Student: The target is a DUF4123 domain-containing protein from Pseudomonas.

Its sequence is: MNMNLPAVIDLLWPEDEATREHQVYLLLDGARDPAILAWLEGSRLERDCLYAGVLIPRLKAAAPWLVRLQAGCAESLELLSLGWGKAWGIALRVPARVSMADLRRHCKKFLRVRTEDRRVLMFRFYDPRVLSVFLPTCDAAQYRALLGPVQRLVVELGEGEAWQVFEAGGLVP

The starting minibinder is: MTKVENEKLFYEEFKDDPELIIIPENPEDAEELLKLFIKDWVNGNFEYKEDEDGDEYIPLKEV

Here is the predicted structure of the unmutated complex.
Amino acid sequence: MNMNLPAVIDLLWPEDEATREHQVYLLLDGARDPAILAWLEGSRLERDCLYAGVLIPRLKAAAPWLVRLQAGCAESLELLSLGWGKAWGIALRVPARVSMADLRRHCKKFLRVRTEDRRVLMFRFYDPRVLSVFLPTCDAAQYRALLGPVQRLVVELGEGEAWQVFEAGGLVP
Amino acid sequence: MTKVENEKLFYEEFKDDPELIIIPENPEDAEELLKLFIKDWVNGNFEYKEDEDGDEYIPLKEV
Repeated sequence: MNMNLPAVIDLLWPEDEATREHQVYLLLDGARDPAILAWLEGSRLERDCLYAGVLIPRLKAAAPWLVRLQAGCAESLELLSLGWGKAWGIALRVPARVSMADLRRHCKKFLRVRTEDRRVLMFRFYDPRVLSVFLPTCDAAQYRALLGPVQRLVVELGEGEAWQVFEAGGLVP
Repeated sequence: MTKVENEKLFYEEFKDDPELIIIPENPEDAEELLKLFIKDWVNGNFEYKEDEDGDEYIPLKEV
């Protein structure tokens, strides 16, 4: 069931004062399951859509949501448990000096891609099935660009049977 | 892995469901845009530009 969740929680909120120096977020695909946004709307969790501009409905429905989690918060733990293994999104740990707005701005850099003839597409880097393929193949410059201000990414594998960790300053197998 | 091996890996991974990795405005463009996206990524084209509203985007080169 959730045999791996305690280990993931320790990666996001290690036991020590370092948890006050970092913030933890989820980047979730609200289109993955209609229950995601419905659950969030009933919660007290702080959240924001990565894209607030005008998008055609098709792209707007695919835009992900950044959700701030809190250590020891029942709703934060419930959300992690509900989504684990279902490819709802990815988990990000950032230094506390990085605001939610700063993190949102970083993530937005990869969201929208535009061709020379102005066709638009969205890159679904926030899907763990996508990111787990892309990050291990990055060169140093690509890796650094994707992580940006993120200190640690936690990405589920195999419907939650395992996970990968990606940290600032290096690729982690 | 070489760039050629990575390009093949990514295409084989996503060719049967291009919208897993990219969602175009026009669904009929998905196969073409998947190929362009993968090639651009593998070649390390990772430049950002700002649009008219100041929002960043990745420009995708066409073959």

All structures and binding effects here are inferred by computation, not observed.

How does the binder edit E52Y fare?

Tutor: Glu52, in a binder loop, forms salt bridges with the target's Arg114 and Arg118. The mutant scores far below the starting design, which remains the parent. It cannot be placed reliably on the target, so its contacts are unknown, but a neutral ring is probably a poor substitute for an acid beside these arginines.

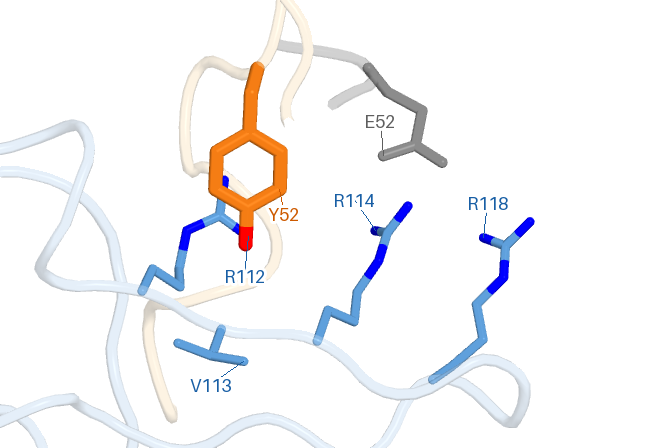
E52Y is laid onto the parent's pose near target Arg114 and Arg118, with the old side chain gray, the new one orange and target residues blue. Each close-up shows one of several predicted models, with close polar atoms joined by dashes; a bond that most other predictions lack is treated as absent in the text.

Student: What about N6K, in the binder's first helix?

Tutor: Asn6 rests against the target's Thr137. This edit brings a predicted gain, and the mutant becomes the parent. Lys6 keeps that contact and adds a hydrogen bond to the Thr137 backbone, probably because its longer side chain can reach the carbonyl oxygen.

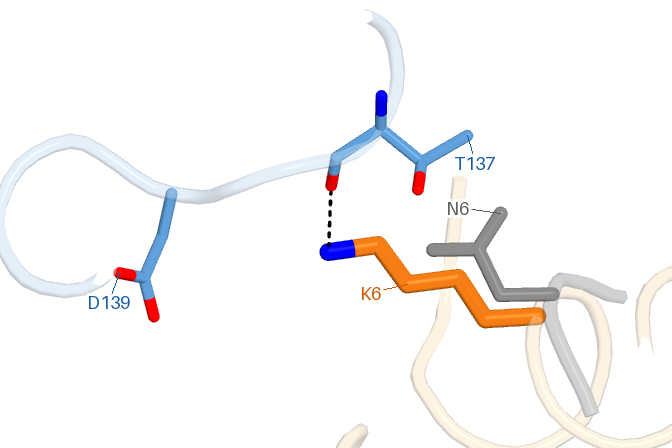
N6K is shown with target Thr137 and Asp139.

Student: What does E25D do?

Tutor: The binder's loop residue Glu25 touches target Ile56, Leu59 and Val120, and pairs with Val120 through the backbone. The predicted loss is large. Asp25 holds only the Val120 contacts, and nearby binder residues let go of target Arg58 and Leu59. Since the charge is unchanged, the shorter reach may be responsible.

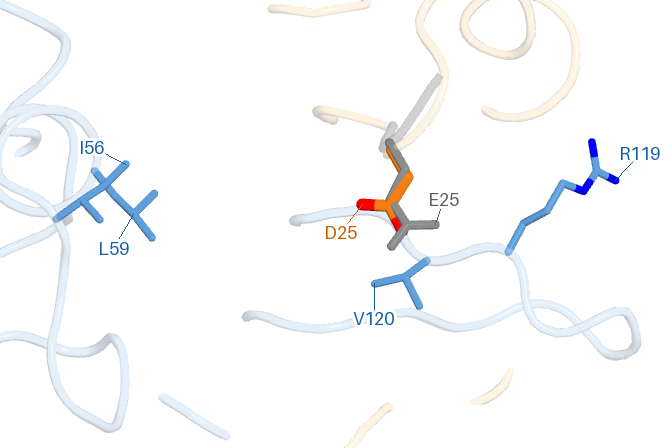
E25D is shown with target Ile56, Leu59 and Val120.

Student: And E56P, in the binder's third strand?

Tutor: Glu56 only grazes target Arg105, Lys109 and Arg112. The mutant scores above the parent and replaces it. Pro56 lies against target Lys108 and Lys109, and its backbone hydrogen-bonds to Arg112. A more compact side chain may let this strand settle closer.

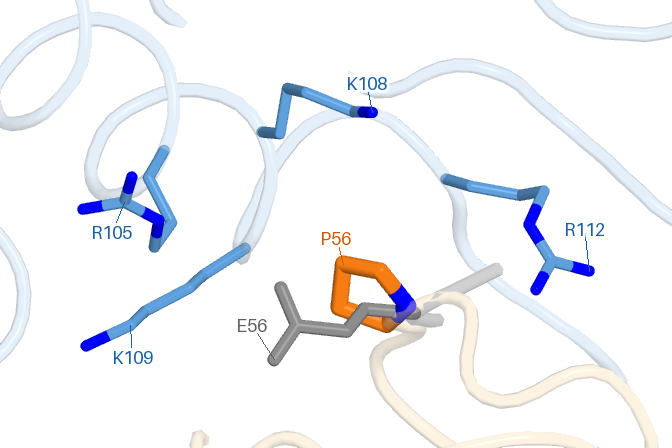
E56P appears beside target Lys108, Lys109 and Arg112.

Student: How does I21F compare?

Tutor: Ile21, in a binder loop, sits against target Phe123, Val130 and Phe134, with a backbone hydrogen bond to Arg124. The mutant scores about level with the parent and is not kept. Phe21 makes the same contacts, suggesting that this hydrophobic patch accepts either a branched chain or a ring.

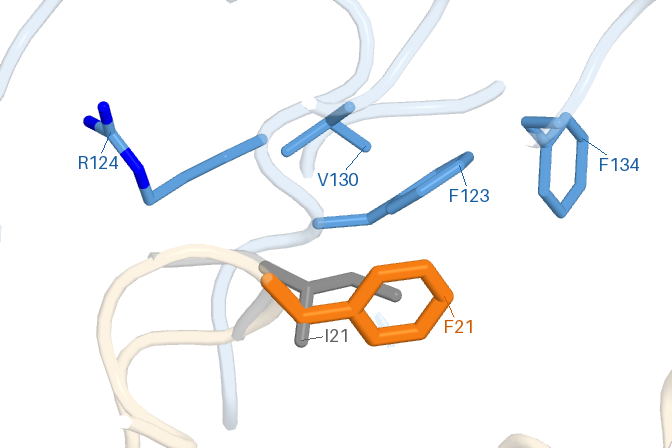
I21F is shown among target Phe123, Val130 and Phe134.

Student: What happens with M1R and E19W together?

Tutor: Both lie in binder loops: Met1 brushes target Thr137, and Glu19 forms a salt bridge with target Arg58. The pair gives a large predicted loss. Arg1 finds no lasting partner, while Trp19 gives up the salt bridge and only skims target Arg124. Trading a charge pair for a poorly packed ring is a plausible cause, but neither edit is isolated.

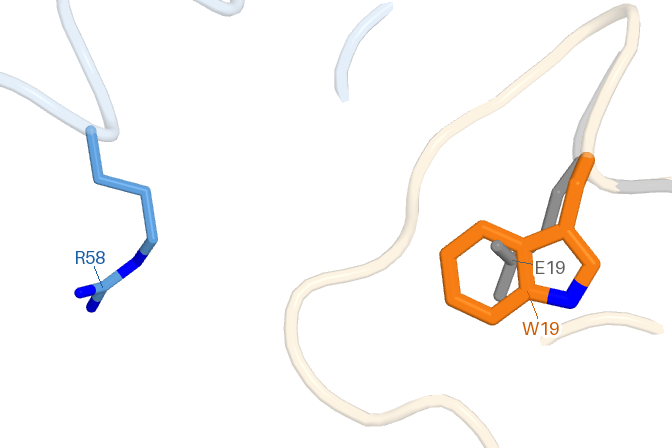
E19W is shown with target Arg58.

Student: And I21K with P59L?

Tutor: The binder's Ile21 covers that hydrophobic patch, while Pro59, in its third strand, hardly reaches target Arg114. This mutant scores below the parent. Lys21 keeps its backbone bond but leaves target Phe123 and Phe134, and Leu59 meets target Arg114 and Glu116. A charge among nonpolar side chains looks costly, though this pair alone cannot assign the blame.

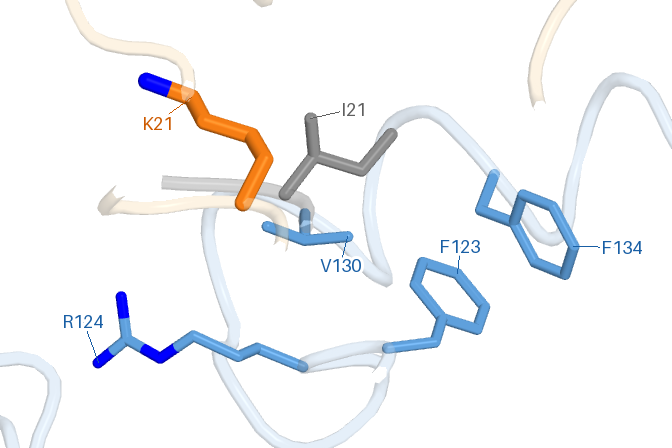
I21K appears with target Phe123, Arg124, Val130 and Phe134.

Student: What does E25L give?

Tutor: The binder's Glu25 still spans target Ile56, Leu59 and Val120. With leucine, the mutant scores far below the parent. Like aspartate, it retains only Val120, and the salt bridge from binder Glu19 to target Arg58 disappears. Neither charge nor hydrophobicity alone seems enough, so the position may need glutamate's combination of length and acidity.

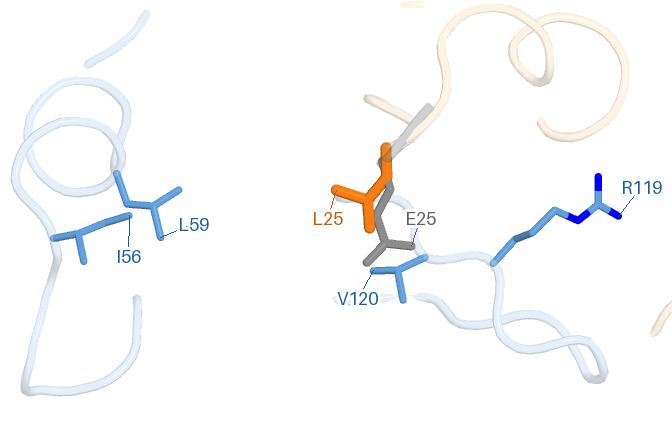
E25L is drawn beside target Ile56, Leu59 and Val120.

Student: What about P59L by itself?

Tutor: The binder's Pro59 has just a glancing contact with target Arg114. The result is a predicted gain, and this mutant is the new parent. Leu59 lies against target Arg114 and Glu116, probably using the nonpolar stems of those charged side chains. Because it helps alone, I21K is the likely cause of the earlier pair's loss.

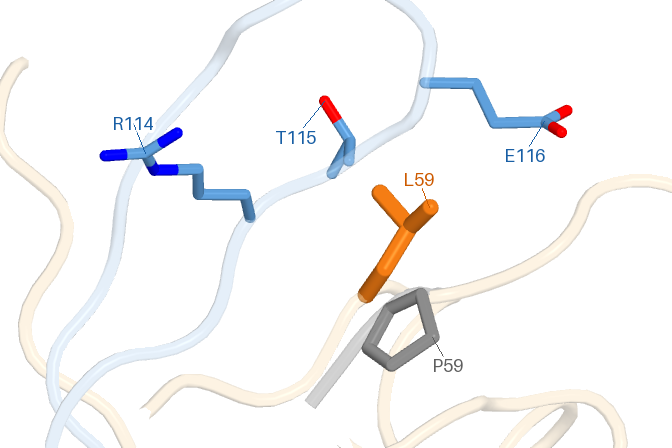
P59L is shown with target Arg114, Thr115 and Glu116.

Student: How does D55E fare on the same strand?

Tutor: The binder's Asp55 makes a salt bridge with target Lys108 and a backbone hydrogen bond to target Arg112. There is essentially no predicted change, so aspartate stays. Glu55 preserves both interactions, suggesting that either acid serves. Contacts with target Arg58 and Leu59 vanish here too, so their loss alone cannot explain the results at binder position 25.

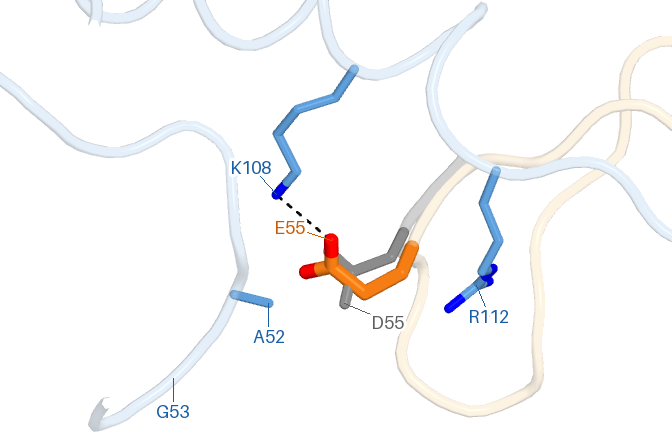
D55E appears beside target Lys108 and Arg112.

Student: What does I21F do now that the parent carries Leu59?

Tutor: The binder's Ile21 still touches target Phe123, Val130 and Phe134. Again the mutant scores about the same as the parent, which keeps isoleucine. Phe21 reproduces the packing and the backbone bond to target Arg124, so the extra bulk appears to add nothing.

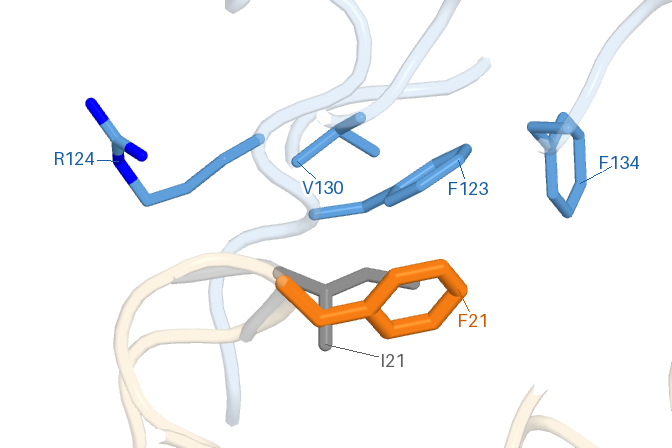
I21F is drawn with target Phe123, Arg124, Val130 and Phe134.

Student: And V4E?

Tutor: Val4, in the binder's first helix, has no persistent contact with the target. Neither a gain nor a loss is predicted, and the parent stands. Glu4 has no partner either, as expected of a position away from the interface.

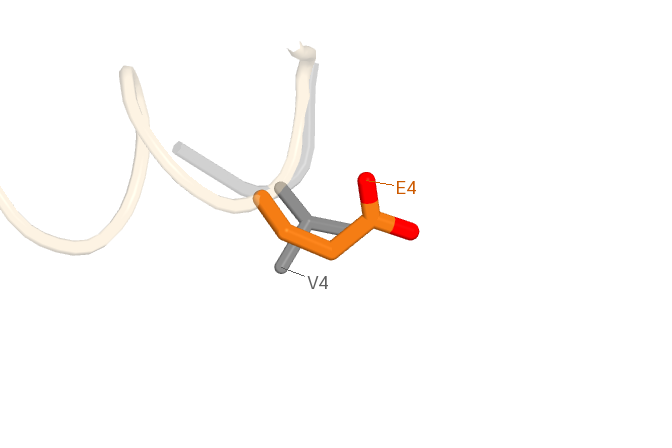
V4E is shown with no target residue close enough to draw.

Student: What happens with P56D?

Tutor: The binder's Pro56 leans on target Lys108 and Lys109. The mutant scores on a par with the parent, so proline remains. Asp56 packs only against Lys109, although its charge may suit these basic neighbors. The earlier gain therefore seems not to require proline's ring, and being shorter than glutamate may matter more.

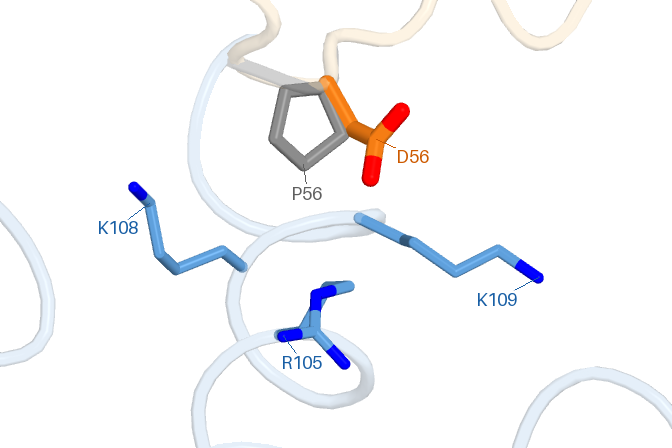
P56D appears with target Arg105, Lys108 and Lys109.

Student: How do F10I and I58F do together?

Tutor: Phe10, in the binder's first helix, touches target Val133, Phe134 and Thr137. Ile58, in its third strand, fits against target Phe110 and Val113. The outcome is a predicted loss. Ile10 no longer reaches Val133, and Phe58 loses its side-chain packing while keeping backbone bonds to target Arg112 and Arg114. The ring may fit poorly there, but either edit could contribute.

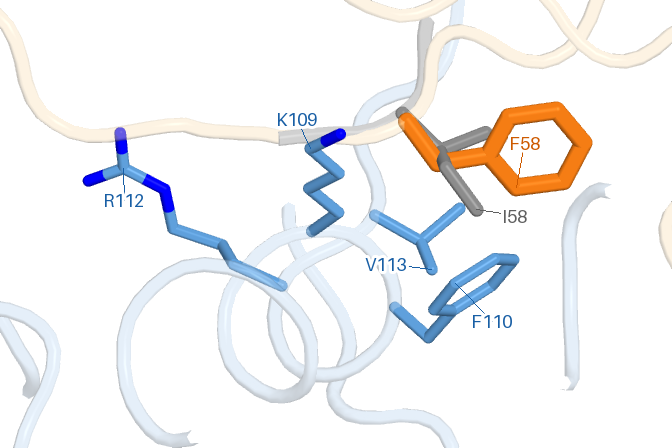
I58F is shown with target Phe110, Arg112 and Val113.

Student: What about Y48M?

Tutor: Tyr48, in the binder's second strand, rests on target Phe110. This mutant roughly ties with the parent and is set aside. Met48 contacts target Lys109 instead, so one modest contact may be standing in for another.

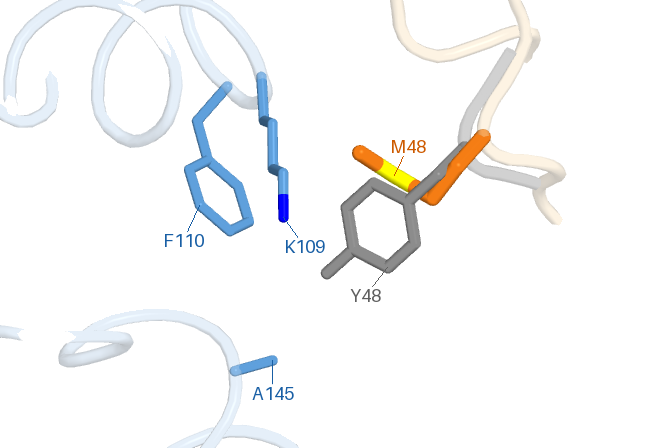
Y48M is drawn near target Lys109, Phe110 and Ala145.

Student: And F10L with F46Y?

Tutor: The binder's Phe10 lies on target Val133, Phe134 and Thr137, while Phe46, in its second strand, has no stable target contact in this parent. The mutant scores above the parent, and both edits are carried forward. Leu10 keeps Phe134 and Thr137, Tyr46 hydrogen-bonds to target Gln142, and binder Trp41 gains packing against target Cys138 and Gln142. The added hydroxyl is a plausible explanation, but the edits share the credit. Binder Glu25 also slips off target Ile56 and Leu59, so those contacts do not fully explain its sensitivity.

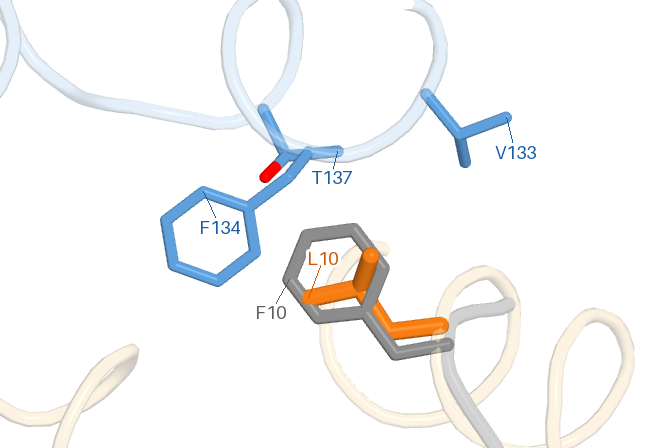
F10L appears beside target Val133, Phe134 and Thr137.

Student: What do L9Q and D29Y give?

Tutor: Leu9, in the binder's first helix, lightly brushes target Val133 and Thr137. Asp29, in its second helix, forms a salt bridge with target Arg119. The prediction is about unchanged, and neither edit is kept. Gln9 only grazes Thr137, while Tyr29 lies against Arg119, where ring packing may offset the missing charge pair.

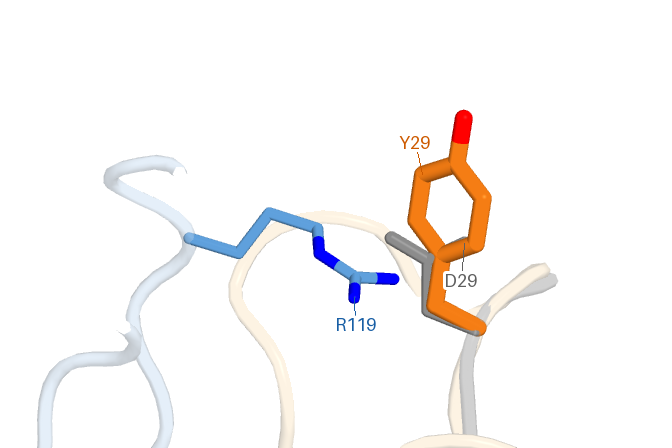
D29Y is shown with target Arg119.

Student: Which design comes out best overall?

Tutor: The one carrying N6K, F10L, F46Y, E56P and P59L. It scores far above the start, and its interface is predicted with confidence.

Its sequence is: MTKVEKEKLLYEEFKDDPELIIIPENPEDAEELLKLFIKDWVNGNYEYKEDEDGDPYILLKEV

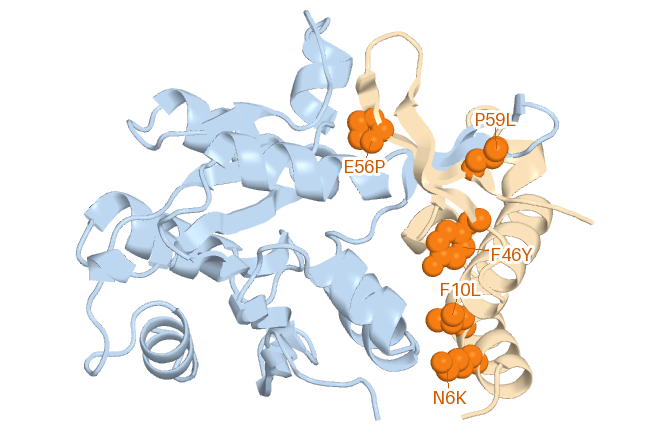
The whole final complex is shown with the target pale blue, the binder pale orange and the side chains that differ from the start as orange spheres.

Student: So what does this target want from a binder?

Tutor: The predictions favor backbone pairing along two stretches of the target. Binder Ile21, Ile23 and Glu25 bond to target Arg124, Met122 and Val120, while binder Ile58 and Leu60 pair with the stretch from target Arg112 to Arg114. Hydrophobic side chains support this frame, with binder Leu10, Phe14, Ile21, Phe37 and Trp41 covering the surface around target Phe123, Val130 and Phe134. Binder position 21 takes isoleucine or phenylalanine, 59 favors leucine over proline, and 56 suits a compact residue such as proline or aspartate.

Around that core, they favor glutamate at binder positions 25 and 52, lysine at 6 reaching the target's backbone, and Tyr46 in combination with Leu10. Either acid works at binder position 55, and positions 4 and 48 tolerate the substitutions tried.

The binder changes to avoid are aspartate or leucine at 25, tyrosine at 52 and lysine at 21. Large rings at 19 and 58 are also suspect, although their predicted losses each come alongside a second edit.